# Substitutions in a minibinder against a Vagococcus thioesterase-like protein

The target is a fluoroacetyl-CoA-specific thioesterase-like domain-containing protein from Vagococcus.

Target sequence: MKEFKKSYLPKESHSAKVMGSGTLNVLATPAVVAFAENCCERLLANELKEGQASVGTWIDMKHKRASKTESKVVVCATIIEQTPKGASFEFEVTCGDTVIATGQHKRAVIDVERFMANI

Starting binder: DNEWAELSTTVQGARLTVYLERVRVGGRTVSTLRTKMTTTRDLTPAERAEVRRAMEKLVPDIKRQLQ

The two are predicted to dock like this:
Amino acid sequence: MKEFKKSYLPKESHSAKVMGSGTLNVLATPAVVAFAENCCERLLANELKEGQASVGTWIDMKHKRASKTESKVVVCATIIEQTPKGASFEFEVTCGDTVIATGQHKRAVIDVERFMANI
Amino acid sequence: DNEWAELSTTVQGARLTVYLERVRVGGRTVSTLRTKMTTTRDLTPAERAEVRRAMEKLVPDIKRQLQ
Repeated sequence: MKEFKKSYLPKESHSAKVMGSGTLNVLATPAVVAFAENCCERLLANELKEGQASVGTWIDMKHKRASKTESKVVVCATIIEQTPKGASFEFEVTCGDTVIATGQHKRAVIDVERFMANI
Repeated sequence: DNEWAELSTTVQGARLTVYLERVRVGGRTVSTLRTKMTTTRDLTPAERAEVRRAMEKLVPDIKRQLQ
């Protein structure tokens, strides 16, 4: 079982106010989603061949607690299923000792050249 | 403040962990890489070779993280 943890330092641009997902200066839900997706993408990238990439197809996250934009968060991702065509993940996001989000994510593996030609 | 990543996997019952940290010191970035392996049993020579190969792959894997 492969587990990957990565730290993220949010910026003002990741606040709900700036991203437009709310009015408060707190870490935005879509920013946490982006961090979680990045962690999963980077974990899977190590398994791909030259000319391949992955694209997200589905993500489900519960944003359980608010956190400040200046507070570091850590995403912990685990691949729970993997085939040549894609992977599924579980993830947890923490701020300090507090779990602020949990979820699942799915990615499809694609040939970059073919994928870009058909969009 | 530091950026860090940690990649862990299990091979032949051994837990392999690679940790990479980047810290800014005086306007420069310093990278530290650490490896760890733990196991609860003796491994055969063939199993140890498999574990070594897996660790060797983890190092370049985690380095791509901080590009």

All structures and binding effects here are computed predictions, not measurements.

## Trial 1: Asp1Ala + Ser8Pro

Asp1Ala + Ser8Pro ranks far lower than the starting binder, the initial working design. Originally, binder Asp1 touches target Leu9, and binder Ser8 pairs backbone to backbone with target Glu3. The variant cannot be placed reliably. Proline lacks the amide hydrogen used in strand pairing, making it the likelier cause, though neither change is tested alone.

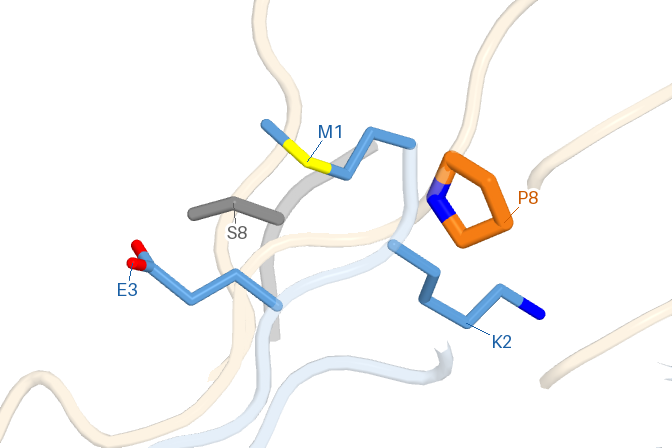
Ser8Pro, overlaid on the earlier pose, near target Met1, Lys2 and Glu3, with the old side chain gray, the new one orange and target residues blue. These views use one predicted model apiece and draw its polar contacts as dashes; the text counts only contacts that most of the models share.

## Trial 2: Asp1Glu + Asp61Tyr

With Asp1Glu + Asp61Tyr, predicted binding is essentially unchanged. Glu1 keeps the loop contact with target Leu9 and adds a salt bridge to target Lys72. On the binder's helix, Tyr61 still rests against target Asn46 and now hydrogen-bonds to the backbone of target Arg42 and Leu43. These additions bring no net gain, and neither substitution is kept.

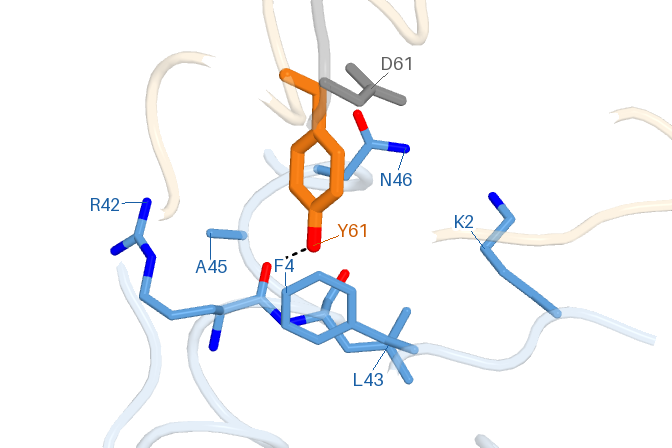
Asp61Tyr near target Arg42, Leu43 and Asn46.

## Trial 3: Gln65Trp

Gln65Trp ranks about level with the working design. This helix position trades packing on target Phe4 and Arg42 for packing on target Lys6. Binder Arg64 reaches target Asn46, while binder Glu6 loses its salt bridge to target Lys5. Gains and losses may cancel, and Gln65 stays.

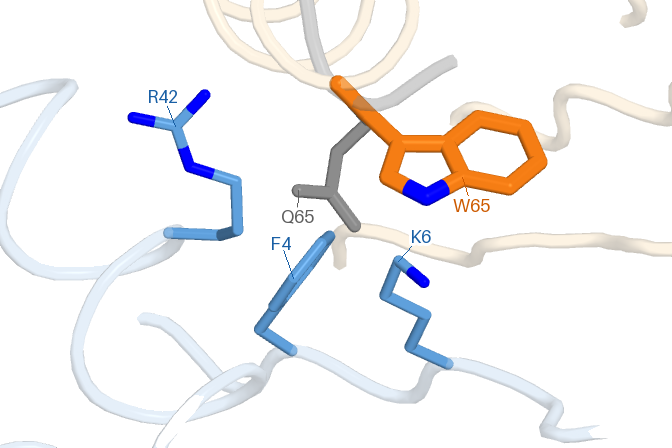
Gln65Trp with target Phe4, Lys6 and Arg42.

## Trial 4: Arg15Pro

The calculation disfavors Arg15Pro. Arg15, in the binder's second strand, forms a salt bridge with target Glu3 and a hydrogen bond to the backbone of target Met1. With proline, no dependable binding arrangement emerges. Its ring fits strands poorly and may distort the binder's sheet.

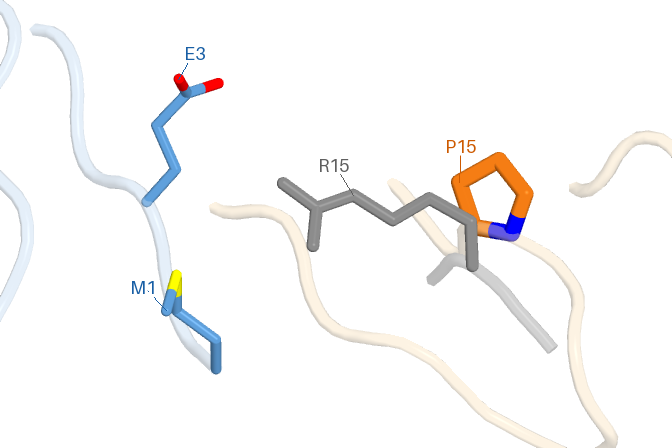
Arg15Pro beside target Met1 and Glu3.

## Trial 5: Asn2His + Ser8Ile

Asn2His + Ser8Ile makes little predicted difference and is dropped. In the binder's opening loop, His2 still hydrogen-bonds to target Lys72, though the backbone bond is lost. Ile8, a good strand former, preserves the pairing with target Glu3 and packs against it, while binder Arg15 loses its salt bridge there.

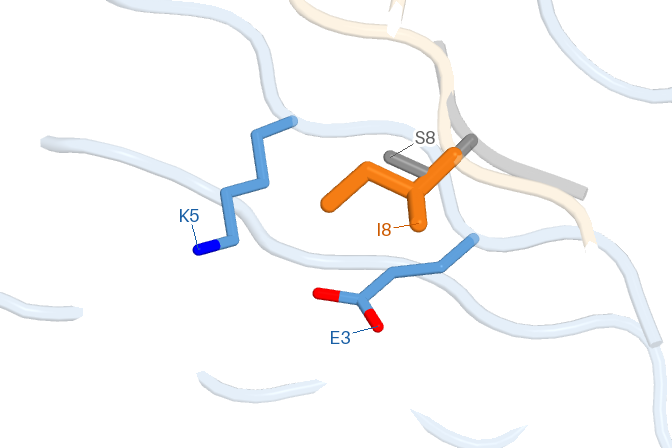
Ser8Ile next to target Glu3 and Lys5.

## Trial 6: Ala5Tyr + Arg15Lys

Ala5Tyr + Arg15Lys leaves the ranking roughly where it was, so neither is kept. In the first strand, Tyr5 extends alanine's contact with target Phe4 to target Lys6. Lys15 only grazes target Glu3, giving up arginine's polar bonds, and the salt bridge from binder Glu6 also goes. Those salt bridges look dispensable, unless the tyrosine or other new contacts compensate.

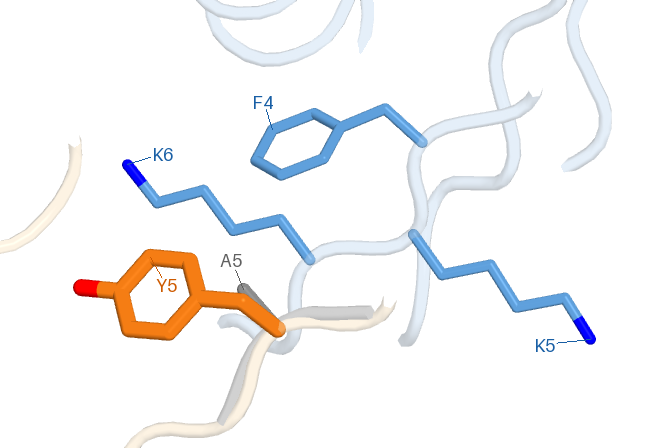
Ala5Tyr alongside target Phe4, Lys5 and Lys6.

## Trial 7: Ile62Leu

Ile62Leu is predicted neither to boost nor to diminish binding. Isoleucine at this helix position has no consistent target contact, whereas leucine reaches target Phe4. The pairing is chemically sensible but apparently adds little, and Ile62 remains.

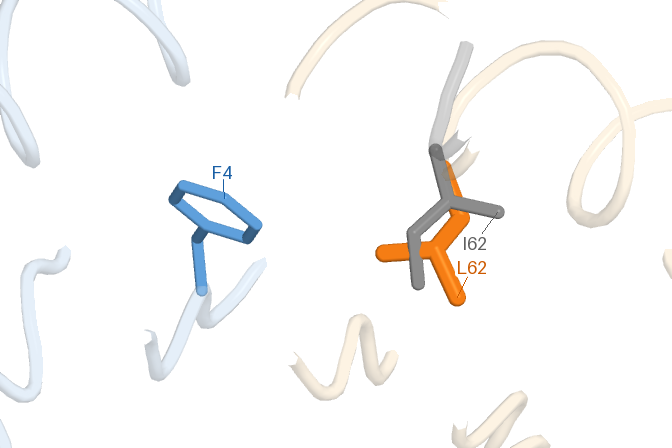
Ile62Leu near target Phe4.

## Trial 8: Lys36Arg + Gln65Ser

Lys36Arg + Gln65Ser ranks higher and becomes the working design. Position 36, in the third strand, makes no lasting target contact with either residue. Ser65 retains glutamine's packing on target Phe4 and Arg42 and adds hydrogen bonds to target Asn46 and the Arg42 backbone. That points toward serine, although this trial cannot separate the two changes.

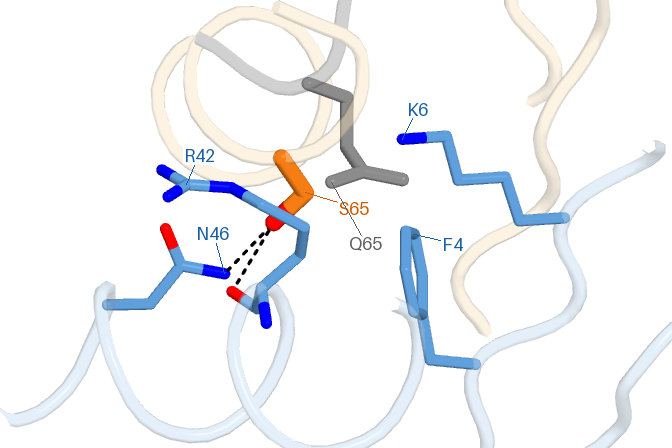
Gln65Ser among target Phe4, Lys6, Arg42 and Asn46.

## Trial 9: Leu66Met

Leu66Met is predicted to stabilize the complex and is carried forward. Near the end of the helix, methionine actually touches target Lys6 less than leucine does. Meanwhile, binder Ala5 gains contact with that lysine, and the backbone of binder Ser65 hydrogen-bonds to target Arg42. The flexible side chain may let its neighbors settle closer.

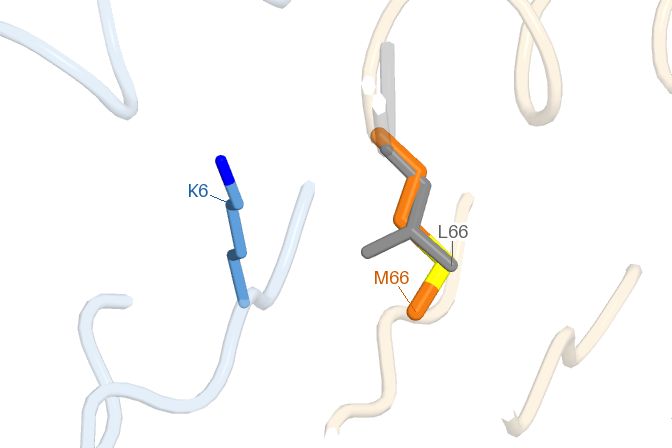
Leu66Met beside target Lys6.

## Trial 10: Ser65Gln

Predicted binding is reduced by Ser65Gln, so serine stays. Glutamine still packs here and bonds to the backbone of target Arg42 and Leu43, but the hydrogen bond to target Asn46 disappears, as does the one from the binder's backbone to Arg42. This reversion isolates position 65 and supports serine's role in trial 8.

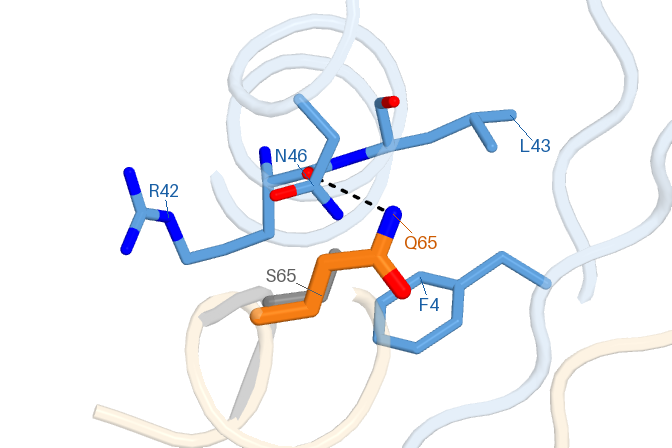
Ser65Gln with target Phe4, Arg42, Leu43 and Asn46.

## Trial 11: Val18Ala

Val18Ala ranks about the same and is not adopted. Neither side chain at this second-strand position engages the target consistently. The backbone of binder Ser65 loses its bond to target Arg42 without evident cost.

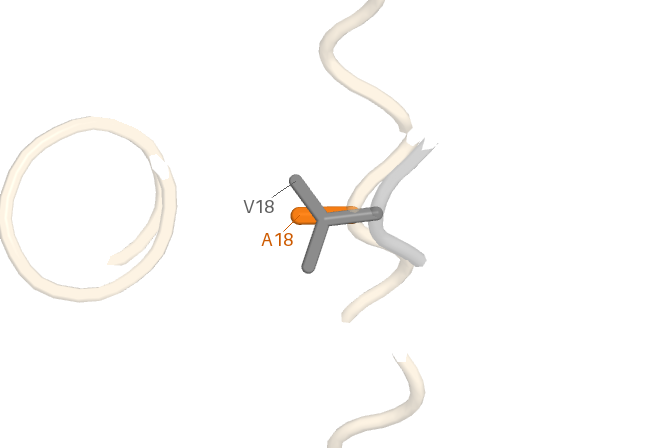
Val18Ala, with no target residue close enough to draw.

## Trial 12: Thr9Glu + Asp61His

Thr9Glu + Asp61His is predicted to diminish binding. In the first strand, Glu9 packs on target Lys2 just as threonine does. His61 hydrogen-bonds to target Asn46 and the Leu43 backbone but gives up aspartate's salt bridge to target Lys2. Binder Ser65 also loses its bond to target Asn46. Since tyrosine at 61 was tolerated in an earlier background, disturbance of Ser65 may matter more than charge, but neither substitution is isolated.

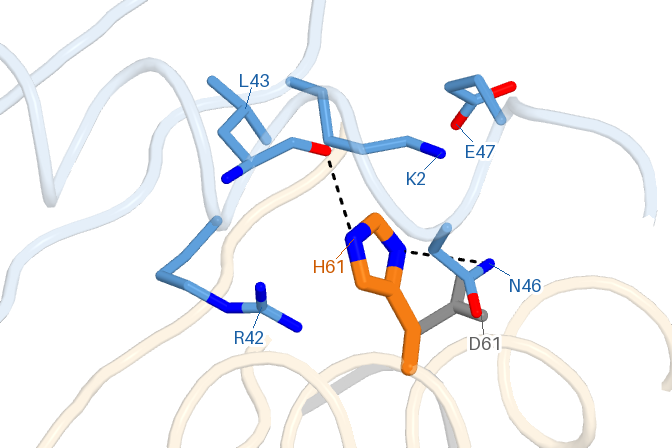
Asp61His near target Lys2, Leu43 and Asn46.

## Trial 13: Ser65Pro + Met66Lys

Ser65Pro + Met66Lys is strongly disfavored by the calculation. Pro65 loses serine's hydrogen bonds and only brushes target Arg42 and Asn46, while Lys66 trades a faint contact with target Lys6 for one with Arg42. Binder Asp61 and Arg64 lose backbone bonds to the target too. Proline may deform the helix end, and lysine adds positive charge near basic target residues, so either could contribute.

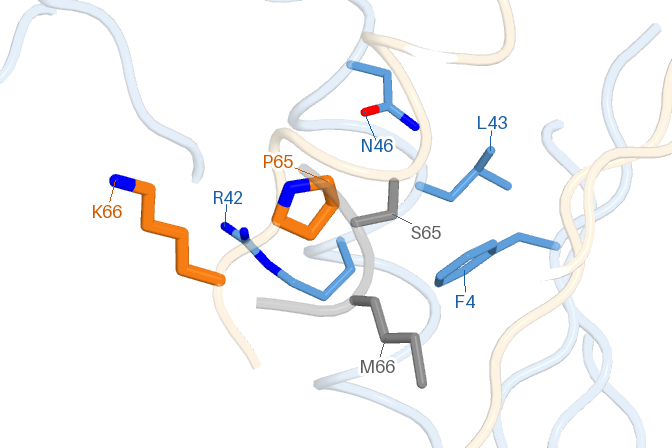
Ser65Pro + Met66Lys with target Phe4, Arg42, Leu43 and Asn46.

## Trial 14: Pro45Ala

For Pro45Ala, the prediction hardly moves. This helix position has no regular target contact before or after, which fits the flat result. Proline stays.

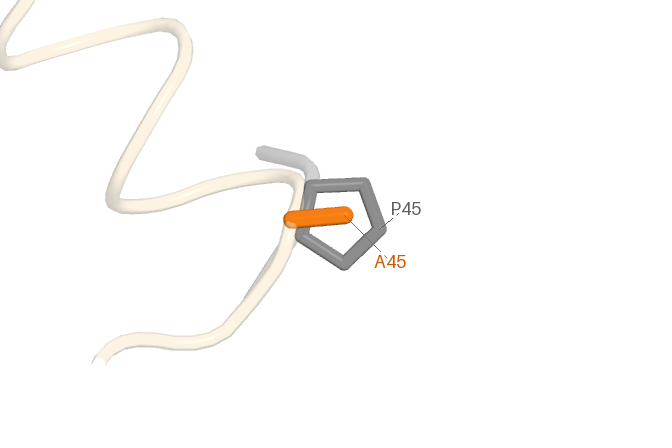
Pro45Ala, with no target residue within drawing range.

## Trial 15: Ser65Phe

Ser65Phe is predicted to destabilize the complex substantially. The ring packs against target Phe4, Arg42, Leu43 and Asn46, but none of serine's hydrogen bonds survive. Broader packing apparently cannot replace them. Tryptophan's neutral result is consistent with this, since it replaced a glutamine that also lacked those bonds.

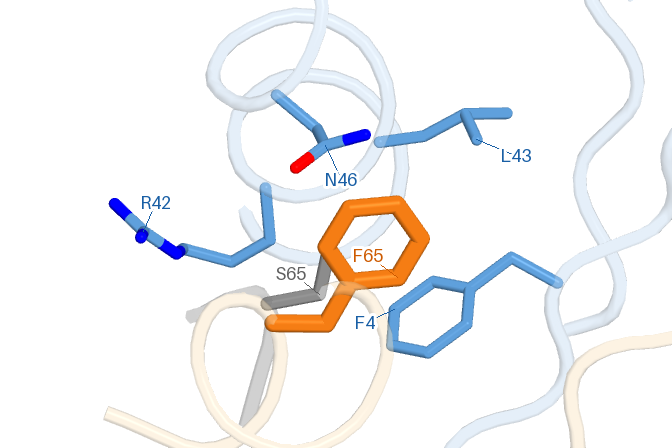
Ser65Phe among target Phe4, Arg42, Leu43 and Asn46.

## Trial 16: Asp1His

Asp1His leaves predicted binding about unchanged and is set aside. Histidine packs on target Leu9, which aspartate only skims in the working design. This loop tip seems to contribute little.

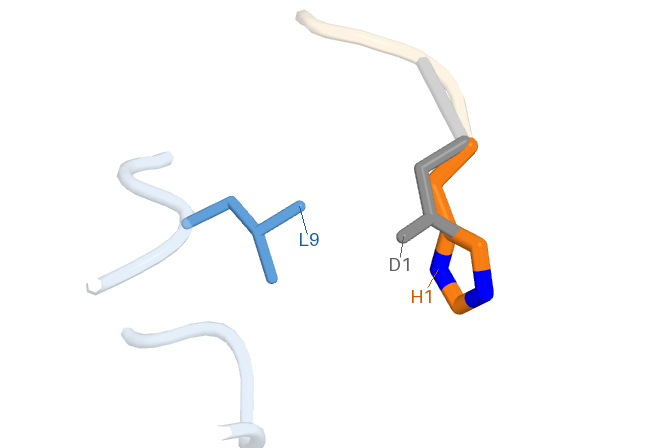
Asp1His beside target Leu9.

## Trial 17: Glu6Met

Glu6Met ranks much lower. Glu6, in the first strand, holds target Lys5 through both backbone pairing and a salt bridge, whereas the methionine variant has no trustworthy pose. An acid suits this lysine-rich strand, but the salt bridge vanished harmlessly in trials 3 and 6, so the contacts do not fully explain the drop.

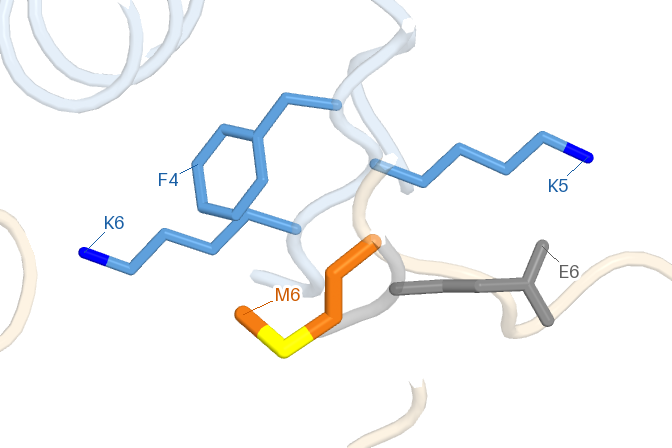
Glu6Met, overlaid on the earlier pose, near target Phe4, Lys5 and Lys6.

## Trial 18: Ala5Gly

Predicted binding is improved by Ala5Gly, which joins the working design. Alanine packs on target Phe4 and Lys6, while glycine touches them only lightly. Binder Met66 now packs on both, so removing the methyl group may make room for it. Tyrosine was tolerated here when position 66 was leucine, so the benefit may depend on that neighbor.

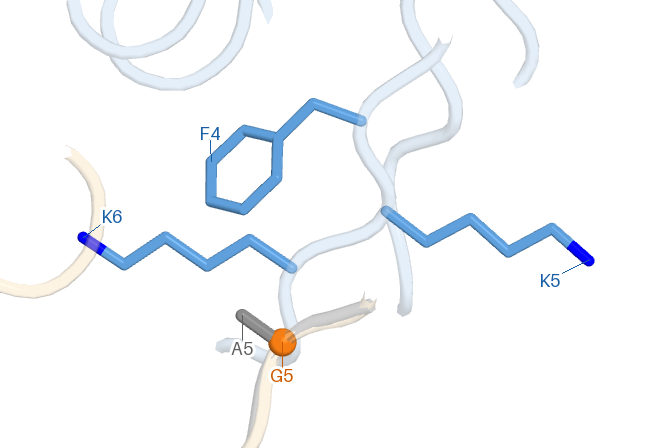
Ala5Gly alongside target Phe4, Lys5 and Lys6.

## Trial 19: Ser8Val

Ser8Val ranks on a par with the working design and is not kept. Like isoleucine, valine preserves backbone pairing with target Glu3, while binder Arg15 loses its salt bridge. The backbone appears to matter more here than the side chain.

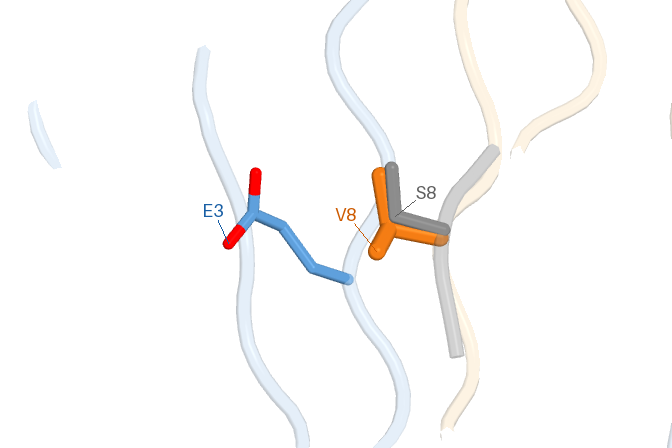
Ser8Val next to target Glu3.

## The final design

The best design carries Ala5Gly + Lys36Arg + Gln65Ser + Leu66Met. It ranks far higher than the start, and its interface is predicted with confidence.

Final binder: DNEWGELSTTVQGARLTVYLERVRVGGRTVSTLRTRMTTTRDLTPAERAEVRRAMEKLVPDIKRSMQ

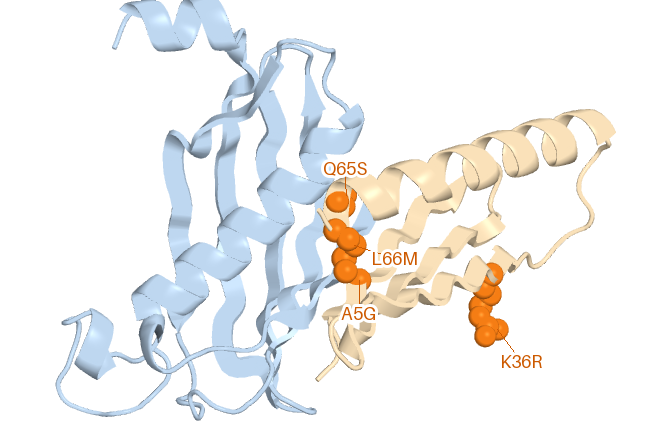
The final complex, with the target pale blue, the binder pale orange and the substituted side chains as orange spheres.

## What this target wants from a binder

The predictions favor a strand running along target Glu3 to Ser7, with backbone pairing from binder Trp4, Glu6 and Ser8. Glutamate is strongly preferred to methionine at 6, while 8 also accepts valine or isoleucine. Binder Trp4 packs on target Lys5, Ser7 and Val74, and binder Leu7 on target Lys2 and Phe4, though neither was varied.

Against target Arg42 and Asn46, the calculation favors small, hydrogen-bonding serine at binder position 65, flanked by polar contacts from binder Asp61 and Arg64. Flexible methionine at 66, with glycine at 5, covers target Phe4 and Lys6.

The predictions argue against replacing Ser65 with glutamine or phenylalanine, and against proline at 15 and probably at 8 and 65. Extra contacts at binder positions 1 and 62 bring no predicted gain.